Target, a heavy metal sensor histidine kinase from Pseudomonadota: MKVLPMTWQRLVNDAGQTCPRCRDTGSEVQAAVERLRQALAPLGVEPQLQTQELSEATFLAEPVVSNRILINGEPIEHWLGAQTGTSPCCEQCGDNECRTLAMDGQTYEVIPQALIVRAGLIAATRMLDSTLPS

Starting minibinder: QQILEQILSQVISTAKKVKTMSTEDLEIDILILSTMYSFLRRLARKTKDRRKRRQLRRFAKILRRKLRRQKRELRRRRRRSSSSSSSSSRRRRR

The predicted pose of the binder on its target:
Amino acid sequence: MKVLPMTWQRLVNDAGQTCPRCRDTGSEVQAAVERLRQALAPLGVEPQLQTQELSEATFLAEPVVSNRILINGEPIEHWLGAQTGTSPCCEQCGDNECRTLAMDGQTYEVIPQALIVRAGLIAATRMLDSTLPS
Amino acid sequence: QQILEQILSQVISTAKKVKTMSTEDLEIDILILSTMYSFLRRLARKTKDRRKRRQLRRFAKILRRKLRRQKRELRRRRRRSSSSSSSSSRRRRR
């Protein structure tokens, strides 16, 4: 069984609050991981999700780390050929710019399950392709 | 061989009722099947053992048929959505 490591990083402020885009992305991530688990099991690949809470200090130093999804150590944008962008954060995050994902003329503050599944499938099949007989 | 058996078992066990699936679920399943199909084709091209290669191509064919059914259903739902918009235009006249 090979492991596909997945990490979702989000700000949790000193009051224990998370921005709505991160909260909603969390729901999408959980659903996507379950779909990937089912789809990848026949290939001997197990997705393993680590959720990482970021301090306010870490967020203020680099706000785009919040709501970042890493798959096999690479950002989801890497797998999708997408771009990381920013948009104004919610009130709970102050006057900061929060992460967006831009792809095919669309900008996402909440990363949809379908994109997470797509990225996971790409990463997993690349892992498996490196083990194919030549 | 183990990977092939797992893929075939998954295809059979995910013989879901295409007509009862939500459109979101259908779109995700299409992504999954398309990826598996592409992977099986790549694996078959790189497999020298004729028996294994033939088996991989057979599995890929099964996945492709399933993928085509799901894509047809998705296109049908999108056509119905467009037709509903046209029907909504008729409602506005009445």

The site was a mostly helical face of the target. Its nonpolar residues included A39, P42, L43, A114, V117, L121 and L128, with the charged E28, R35, R118 and D129 around them and L132 on a nearby loop. The binder laid helix 2 across this face, with helix 1 reaching target P42. All structures and binding effects here were predicted by a model, and experiments might show otherwise.

Each mutant was compared with the parent, the best design at that point. Replacements always refer to the binder.

## Mutant 1: Q6A

Q6A left predicted affinity essentially unchanged. Binder Q6, in helix 1, had only grazed target A41 and P42, whereas alanine sat against P42. The glutamine amide apparently contributed little, and the parent was retained.

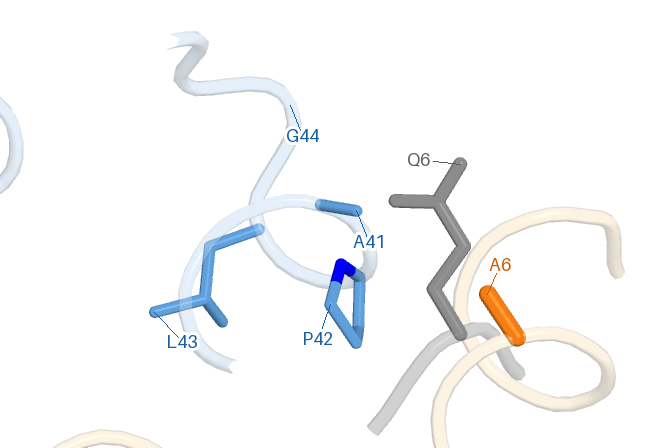
Q6A near target A41, P42 and L43, with the old side chain in gray, the new one in orange and target residues in blue. The close-ups each come from a single predicted structure, whose polar contacts are dashed; the text goes by what most predictions agree on, which may be fewer bonds.

## Mutant 2: M36Y and L56Q

With M36Y and L56Q, predicted affinity increased. Binder M36, in helix 2, had rested against target L43. Tyrosine kept that contact, extended it to A39 and hydrogen-bonded to the A39 backbone, while binder R42 gained contact with target L132. Position 56, in helix 3, had no lasting contact before or after.

Tyrosine can cover nonpolar surface with its ring while its hydroxyl binds an exposed backbone group. That made M36Y the likelier cause, although it was not tested alone. This mutant became the parent.

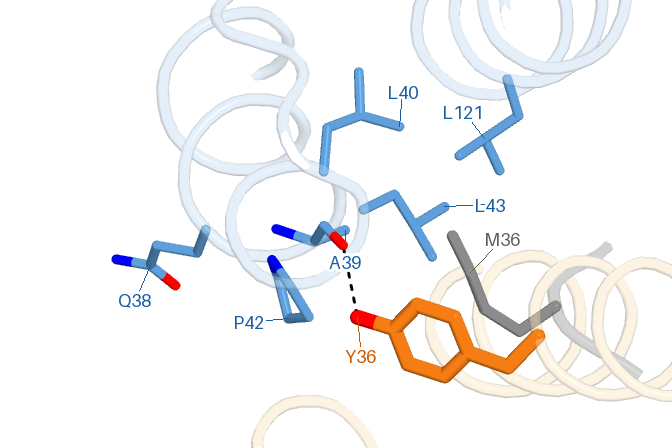
M36Y among target Q38, A39, P42 and L43.

## Mutant 3: Q6W

The predicted effect of Q6W was negative. Both glutamine and tryptophan lay against target P42, so the large ring found no new partner, and binder I7 lost its contact with target L43. Since alanine had been tolerated here, the added bulk may have disturbed the seating of helix 1. The replacement was dropped.

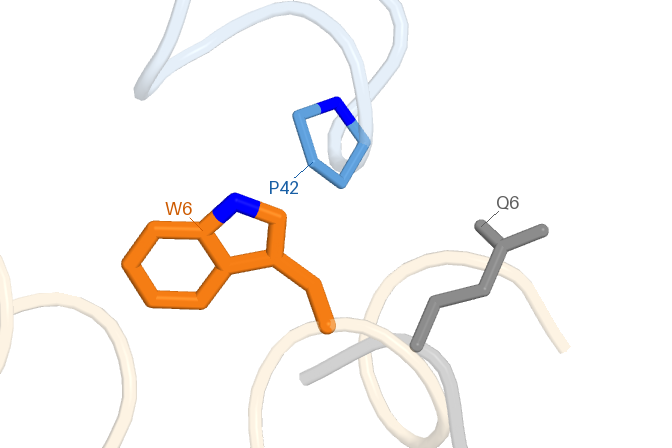
Q6W beside target P42, with the old binder superimposed on the new pose.

## Mutant 4: E24Y and K46L

Combining E24Y and K46L decreased predicted affinity. Binder E24, early in helix 2, had been close to the like charge of target E28; tyrosine instead touched Q113 and hydrogen-bonded to it. At the far end of the helix, binder K46 gave up a hydrogen bond to the target P133 backbone, and leucine leaned on L132.

The change at 24 looked favorable, so the lost bond at 46 was one possible explanation, but the two effects could not be separated. Neither replacement was kept.

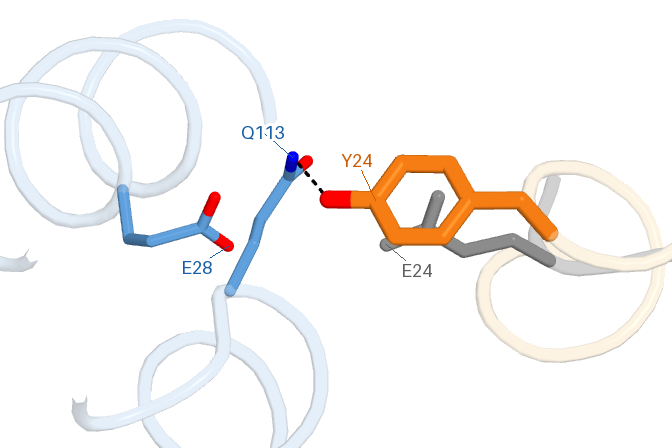
E24Y with target E28 and Q113.

## Mutant 5: I32W

I32W had a strongly negative predicted effect. Binder I32, in the middle of helix 2, had fitted against target A39, and with tryptophan the model could no longer place the binder reliably. A side chain facing alanine lies close to the target's backbone, which probably left too little room for an indole ring. The parent stood.

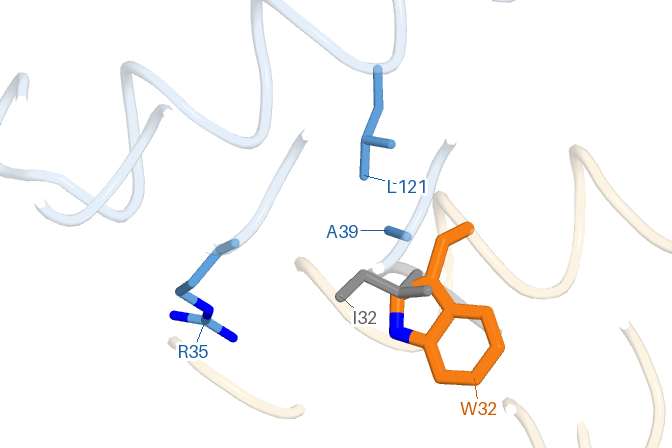
I32W with target R35, A39 and L121.

## Mutant 6: I28V and Y36G

Predicted affinity fell sharply with I28V and Y36G, and no dependable binding arrangement emerged. In the parent, binder I28 had nestled among target R35, Q113, A114 and V117, while Y36 held A39 and L43. Valine shortened the first side chain by a carbon. Glycine removed the second altogether and also tends to destabilize helices. Either could have contributed, and both were discarded.

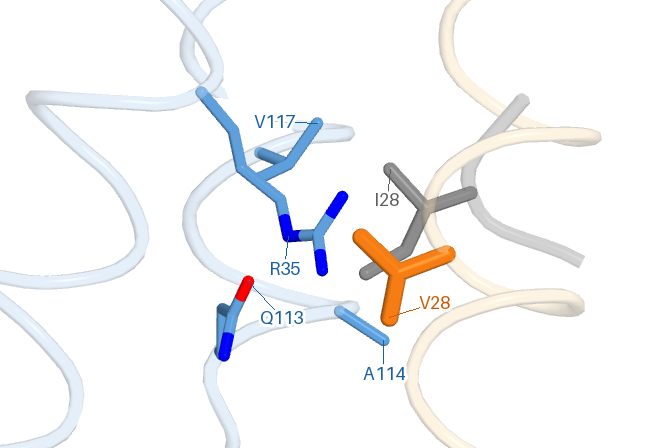
I28V with target R35, Q113, A114 and V117.

## Mutant 7: I3Y

I3Y was neutral in its predicted effect. Binder I3, near the start of helix 1, had brushed target P42, and tyrosine reached L43. Meanwhile, binder R42 lost contact with target L132. The gain and loss may have offset each other, and the parent remained.

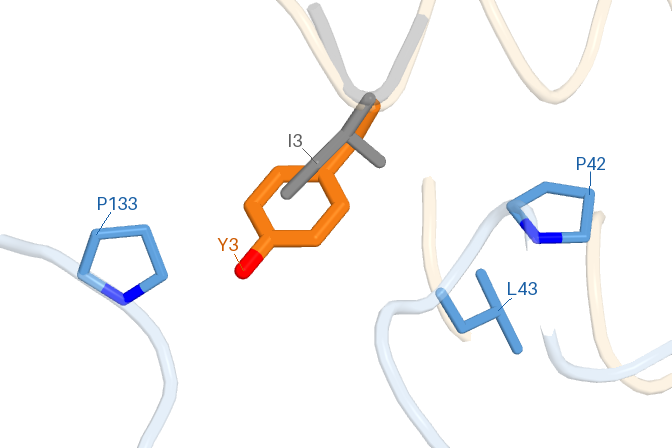
I3Y near target P42, L43 and P133.

## Mutant 8: K46H

Predicted affinity barely moved with K46H. The lysine's hydrogen bond to the target P133 backbone gave way to glancing histidine contacts with L132, P133 and S134. That bond was apparently dispensable, which made it a less convincing sole explanation for mutant 4. Histidine was not adopted in this step.

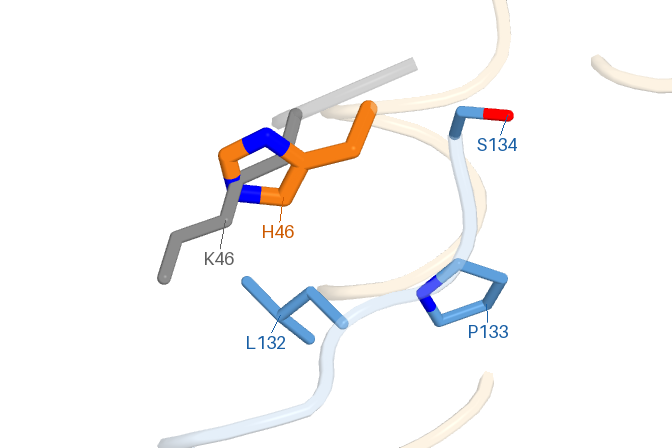
K46H beside target L132, P133 and S134.

## Mutant 9: I28V and Y36N

I28V with Y36N caused a large decrease in predicted affinity, again leaving the binder's placement uncertain. Asparagine can form hydrogen bonds, but it is much shorter and more polar than tyrosine and would be a poor cover for target A39 and L43. Because this mutant shared I28V with mutant 6, the loss could also have come from a looser fit near target A114 and V117. The parent was kept.

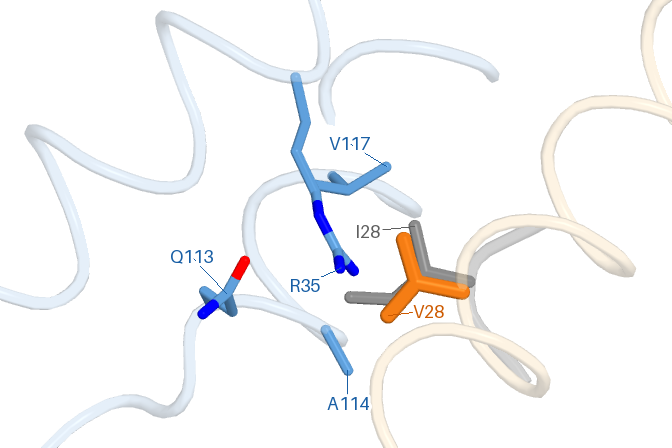
I28V amid target R35, Q113, A114 and V117.

## Mutant 10: L43F

L43F made no appreciable difference to predicted affinity. Neither side chain at binder position 43, in helix 2, held a contact with the target. Nearby, binder F39 gained target T125 while binder R42 lost target L132. These indirect shifts brought no net benefit, and leucine stayed.

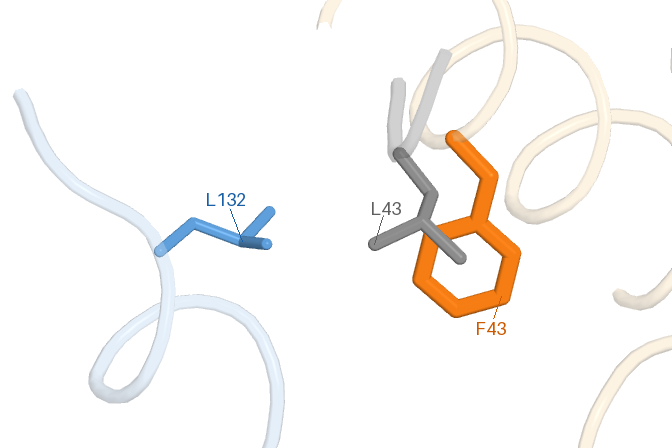
L43F near target L132.

## Mutant 11: L31M

The predicted effect of L31M was positive. Binder L31, in helix 2, had lain against target R118; methionine kept that contact and reached A114 as well. Its longer, unbranched side chain probably followed the surface between them better than leucine could. With only one replacement made, the gain could be assigned to it, and this mutant became the parent.

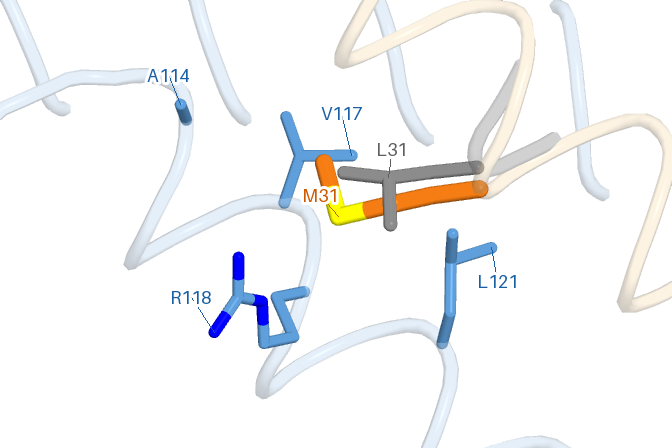
L31M with target A114, V117, R118 and L121.

## Mutant 12: K46H

In the new parent, K46H again left predicted affinity about level. This time lysine had rested on target L132, while histidine lay against P133 and hydrogen-bonded to its backbone. The bond had now been lost in one comparison and gained in another with little consequence, suggesting that this loop was a minor anchor. The parent did not change.

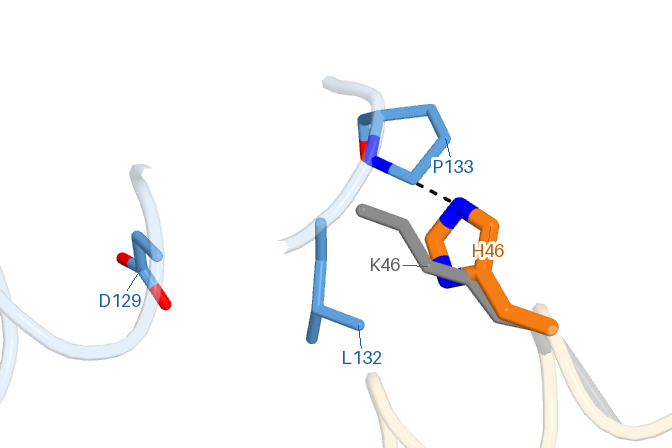
K46H with target D129, L132 and P133.

## Mutant 13: I32Y and F39Y

Together, I32Y and F39Y greatly decreased predicted affinity. Tyrosine at binder position 32 kept the contact with target A39, added L121 and hydrogen-bonded to the R35 backbone. At binder position 39, farther along helix 2, tyrosine touched target L43 and L128 just as phenylalanine had.

The contacts alone did not explain the loss. Crowding at 32 would agree with the I32W result, although a cost from the new hydroxyl at 39 could not be excluded. Both replacements were dropped.

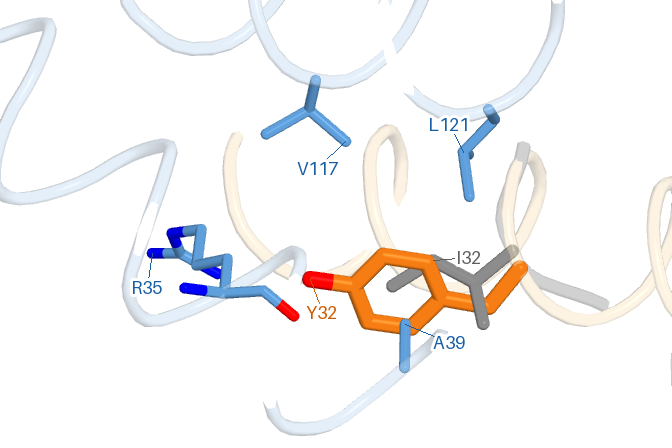
I32Y with target R35, A39, V117 and L121.

## Mutant 14: I3K and E24K

I3K and E24K had a roughly neutral predicted effect. Neither lysine maintained a target contact, so the light touch of binder I3 on target P42 disappeared, as did the like-charge pairing of binder E24 with target E28. Along helix 1, Q6 lost target P42, I7 moved from target L43 to P42, and Q10 lost its hydrogen bond to the target Q38 backbone. Any relief of repulsion may have been small or canceled by these losses. The parent was retained.

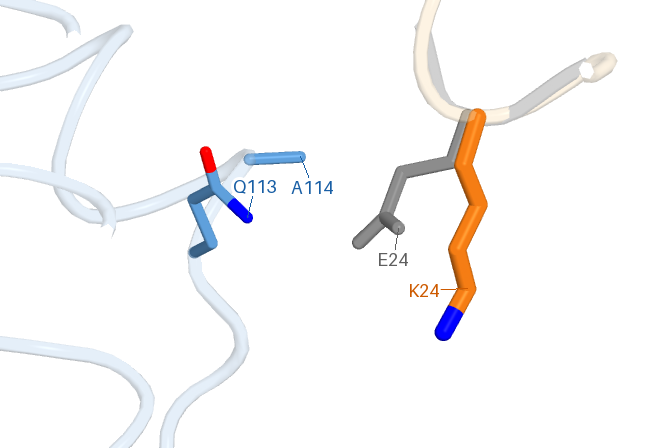
E24K near target Q113 and A114.

## Mutant 15: Y37M, F39R and K46H

Predicted affinity increased with Y37M, F39R and K46H, all in helix 2. Binder position 37 had no persistent target contact with either side chain. Binder F39 had touched target L43 and L128; arginine gave up L43, kept L128 and formed a salt bridge with D129. Binder H46 traded the lysine's contact with target L132 for contact with P133 and a hydrogen bond to its backbone.

Arginine suits such a boundary, since its hydrocarbon stem can lie on a leucine while its charged tip meets an aspartate. K46H alone had been neutral, so F39R was the most plausible contributor, though it was not isolated. All three were carried into the new parent.

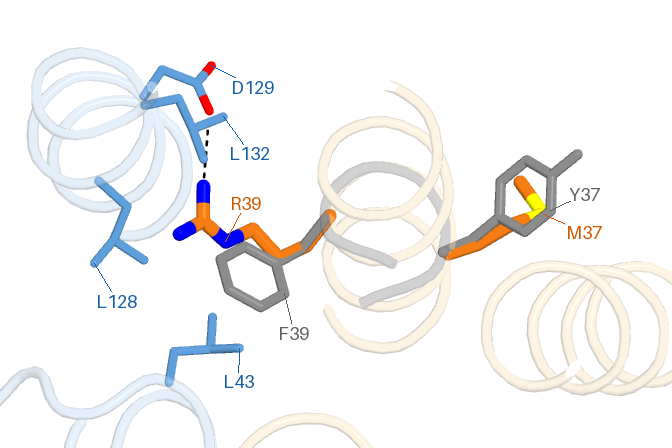
F39R and Y37M with target L43, L128, D129 and L132.

## Mutant 16: R94Q

R94Q did not noticeably alter predicted affinity. The binder's last residue made no stable contact with the target in either form, so its charge presumably mattered little. Arginine stayed.

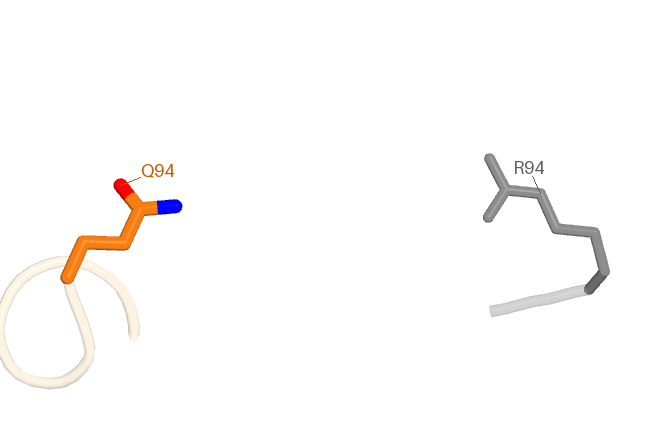
R94Q, with the old binder superimposed on the new pose and no target residue close enough to draw.

## Mutant 17: Q2N, M21Q and E24R

For Q2N, M21Q and E24R, the predicted effect was negative. Binder positions 2, in helix 1, and 21, in a loop, lacked steady target contacts throughout. Binder R24 no longer sat by target E28 but hydrogen-bonded to the backbone of target H78, W79 and L80, and the binder adopted a different pose.

The new bonds therefore belonged to another arrangement, which may have sacrificed the earlier fit. No single replacement could be blamed, and none was kept.

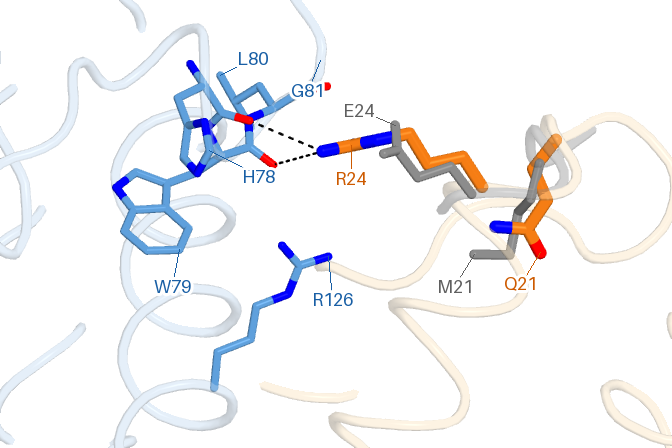
E24R and M21Q with target H78, W79 and L80, the old binder superimposed on the new pose.

## Mutant 18: R51K

Predicted affinity held steady with R51K. The replacement preserved a positive charge in helix 3, at a position that did not engage the target before or after. The parent remained.

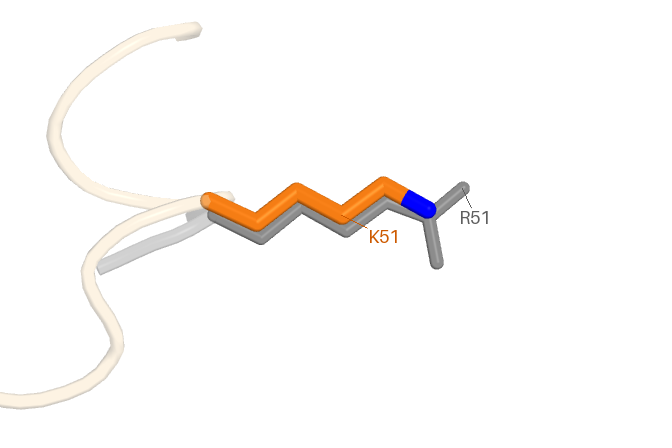
R51K, with no target residue near enough to show.

## Mutant 19: R50P and S89E

R50P and S89E left predicted affinity much the same. Neither binder position 50, in helix 3, nor 89, in the tail, had a lasting target contact in either design. Proline can disrupt a helix, but any such disturbance apparently spared the interface. Neither replacement was adopted.

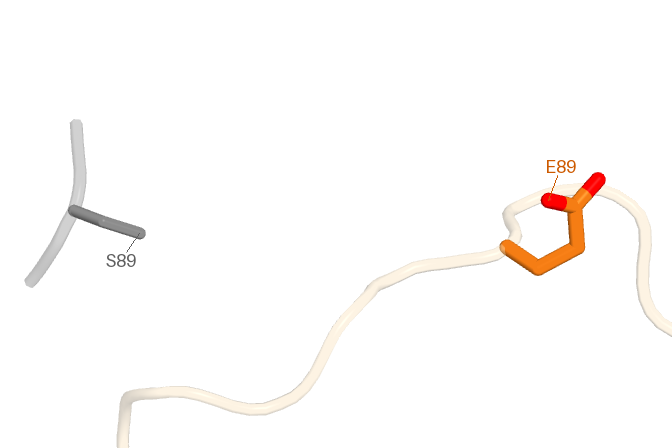
S89E, with the old binder superimposed on the new pose and no target residue within drawing range.

## The resulting design

The best design was mutant 15, carrying L31M, M36Y, Y37M, F39R, K46H and L56Q. Its predicted affinity was far higher than that of the starting binder, and its interface was modeled with confidence.

Final sequence: QQILEQILSQVISTAKKVKTMSTEDLEIDIMILSTYMSRLRRLARHTKDRRKRRQQRRFAKILRRKLRRQKRELRRRRRRSSSSSSSSSRRRRR

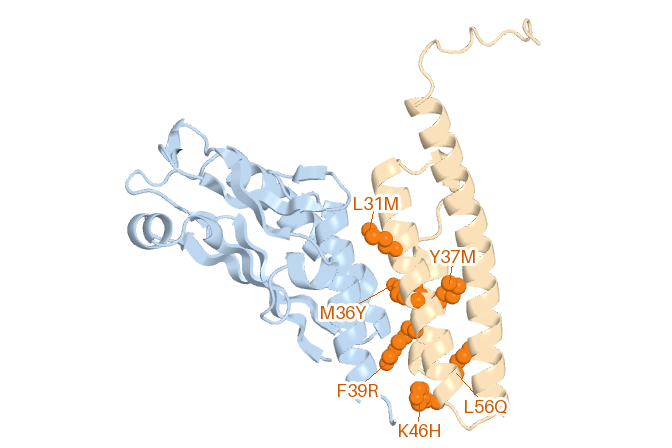
The final complex, with the target in pale blue, the binder in pale orange and side chains that differ from the start as orange spheres.

## What the predictions favored

The predictions favored a binder whose helix 2 carried a closely fitted nonpolar core. Isoleucine at 28 met target R35, Q113 and A114, and isoleucine at 32 met R35 and A39. Flexible methionine at 31, the only individually demonstrated improvement, spanned target A114, V117 and R118. Tyrosine at 36 covered target A39 and L43 while bonding to the A39 backbone.

Complementary charges flanked this core, with binder D25 paired to target R35, and binder R39 and R42 to target D129. Helix 1 added support through Q6, I7 and Q10 around target Q38, P42 and L43. Binder position 46 accepted lysine or histidine, and replacements confined to helix 3 or the tail made little difference.

The predictions argued against large aromatic residues at 32, tryptophan at 6, and shrinking 28 and 36 together. No mutant that removed the like charge at 24 improved, though each carried other replacements. On this target, added contacts appeared useful only when the central side chains still fitted and the pose was preserved.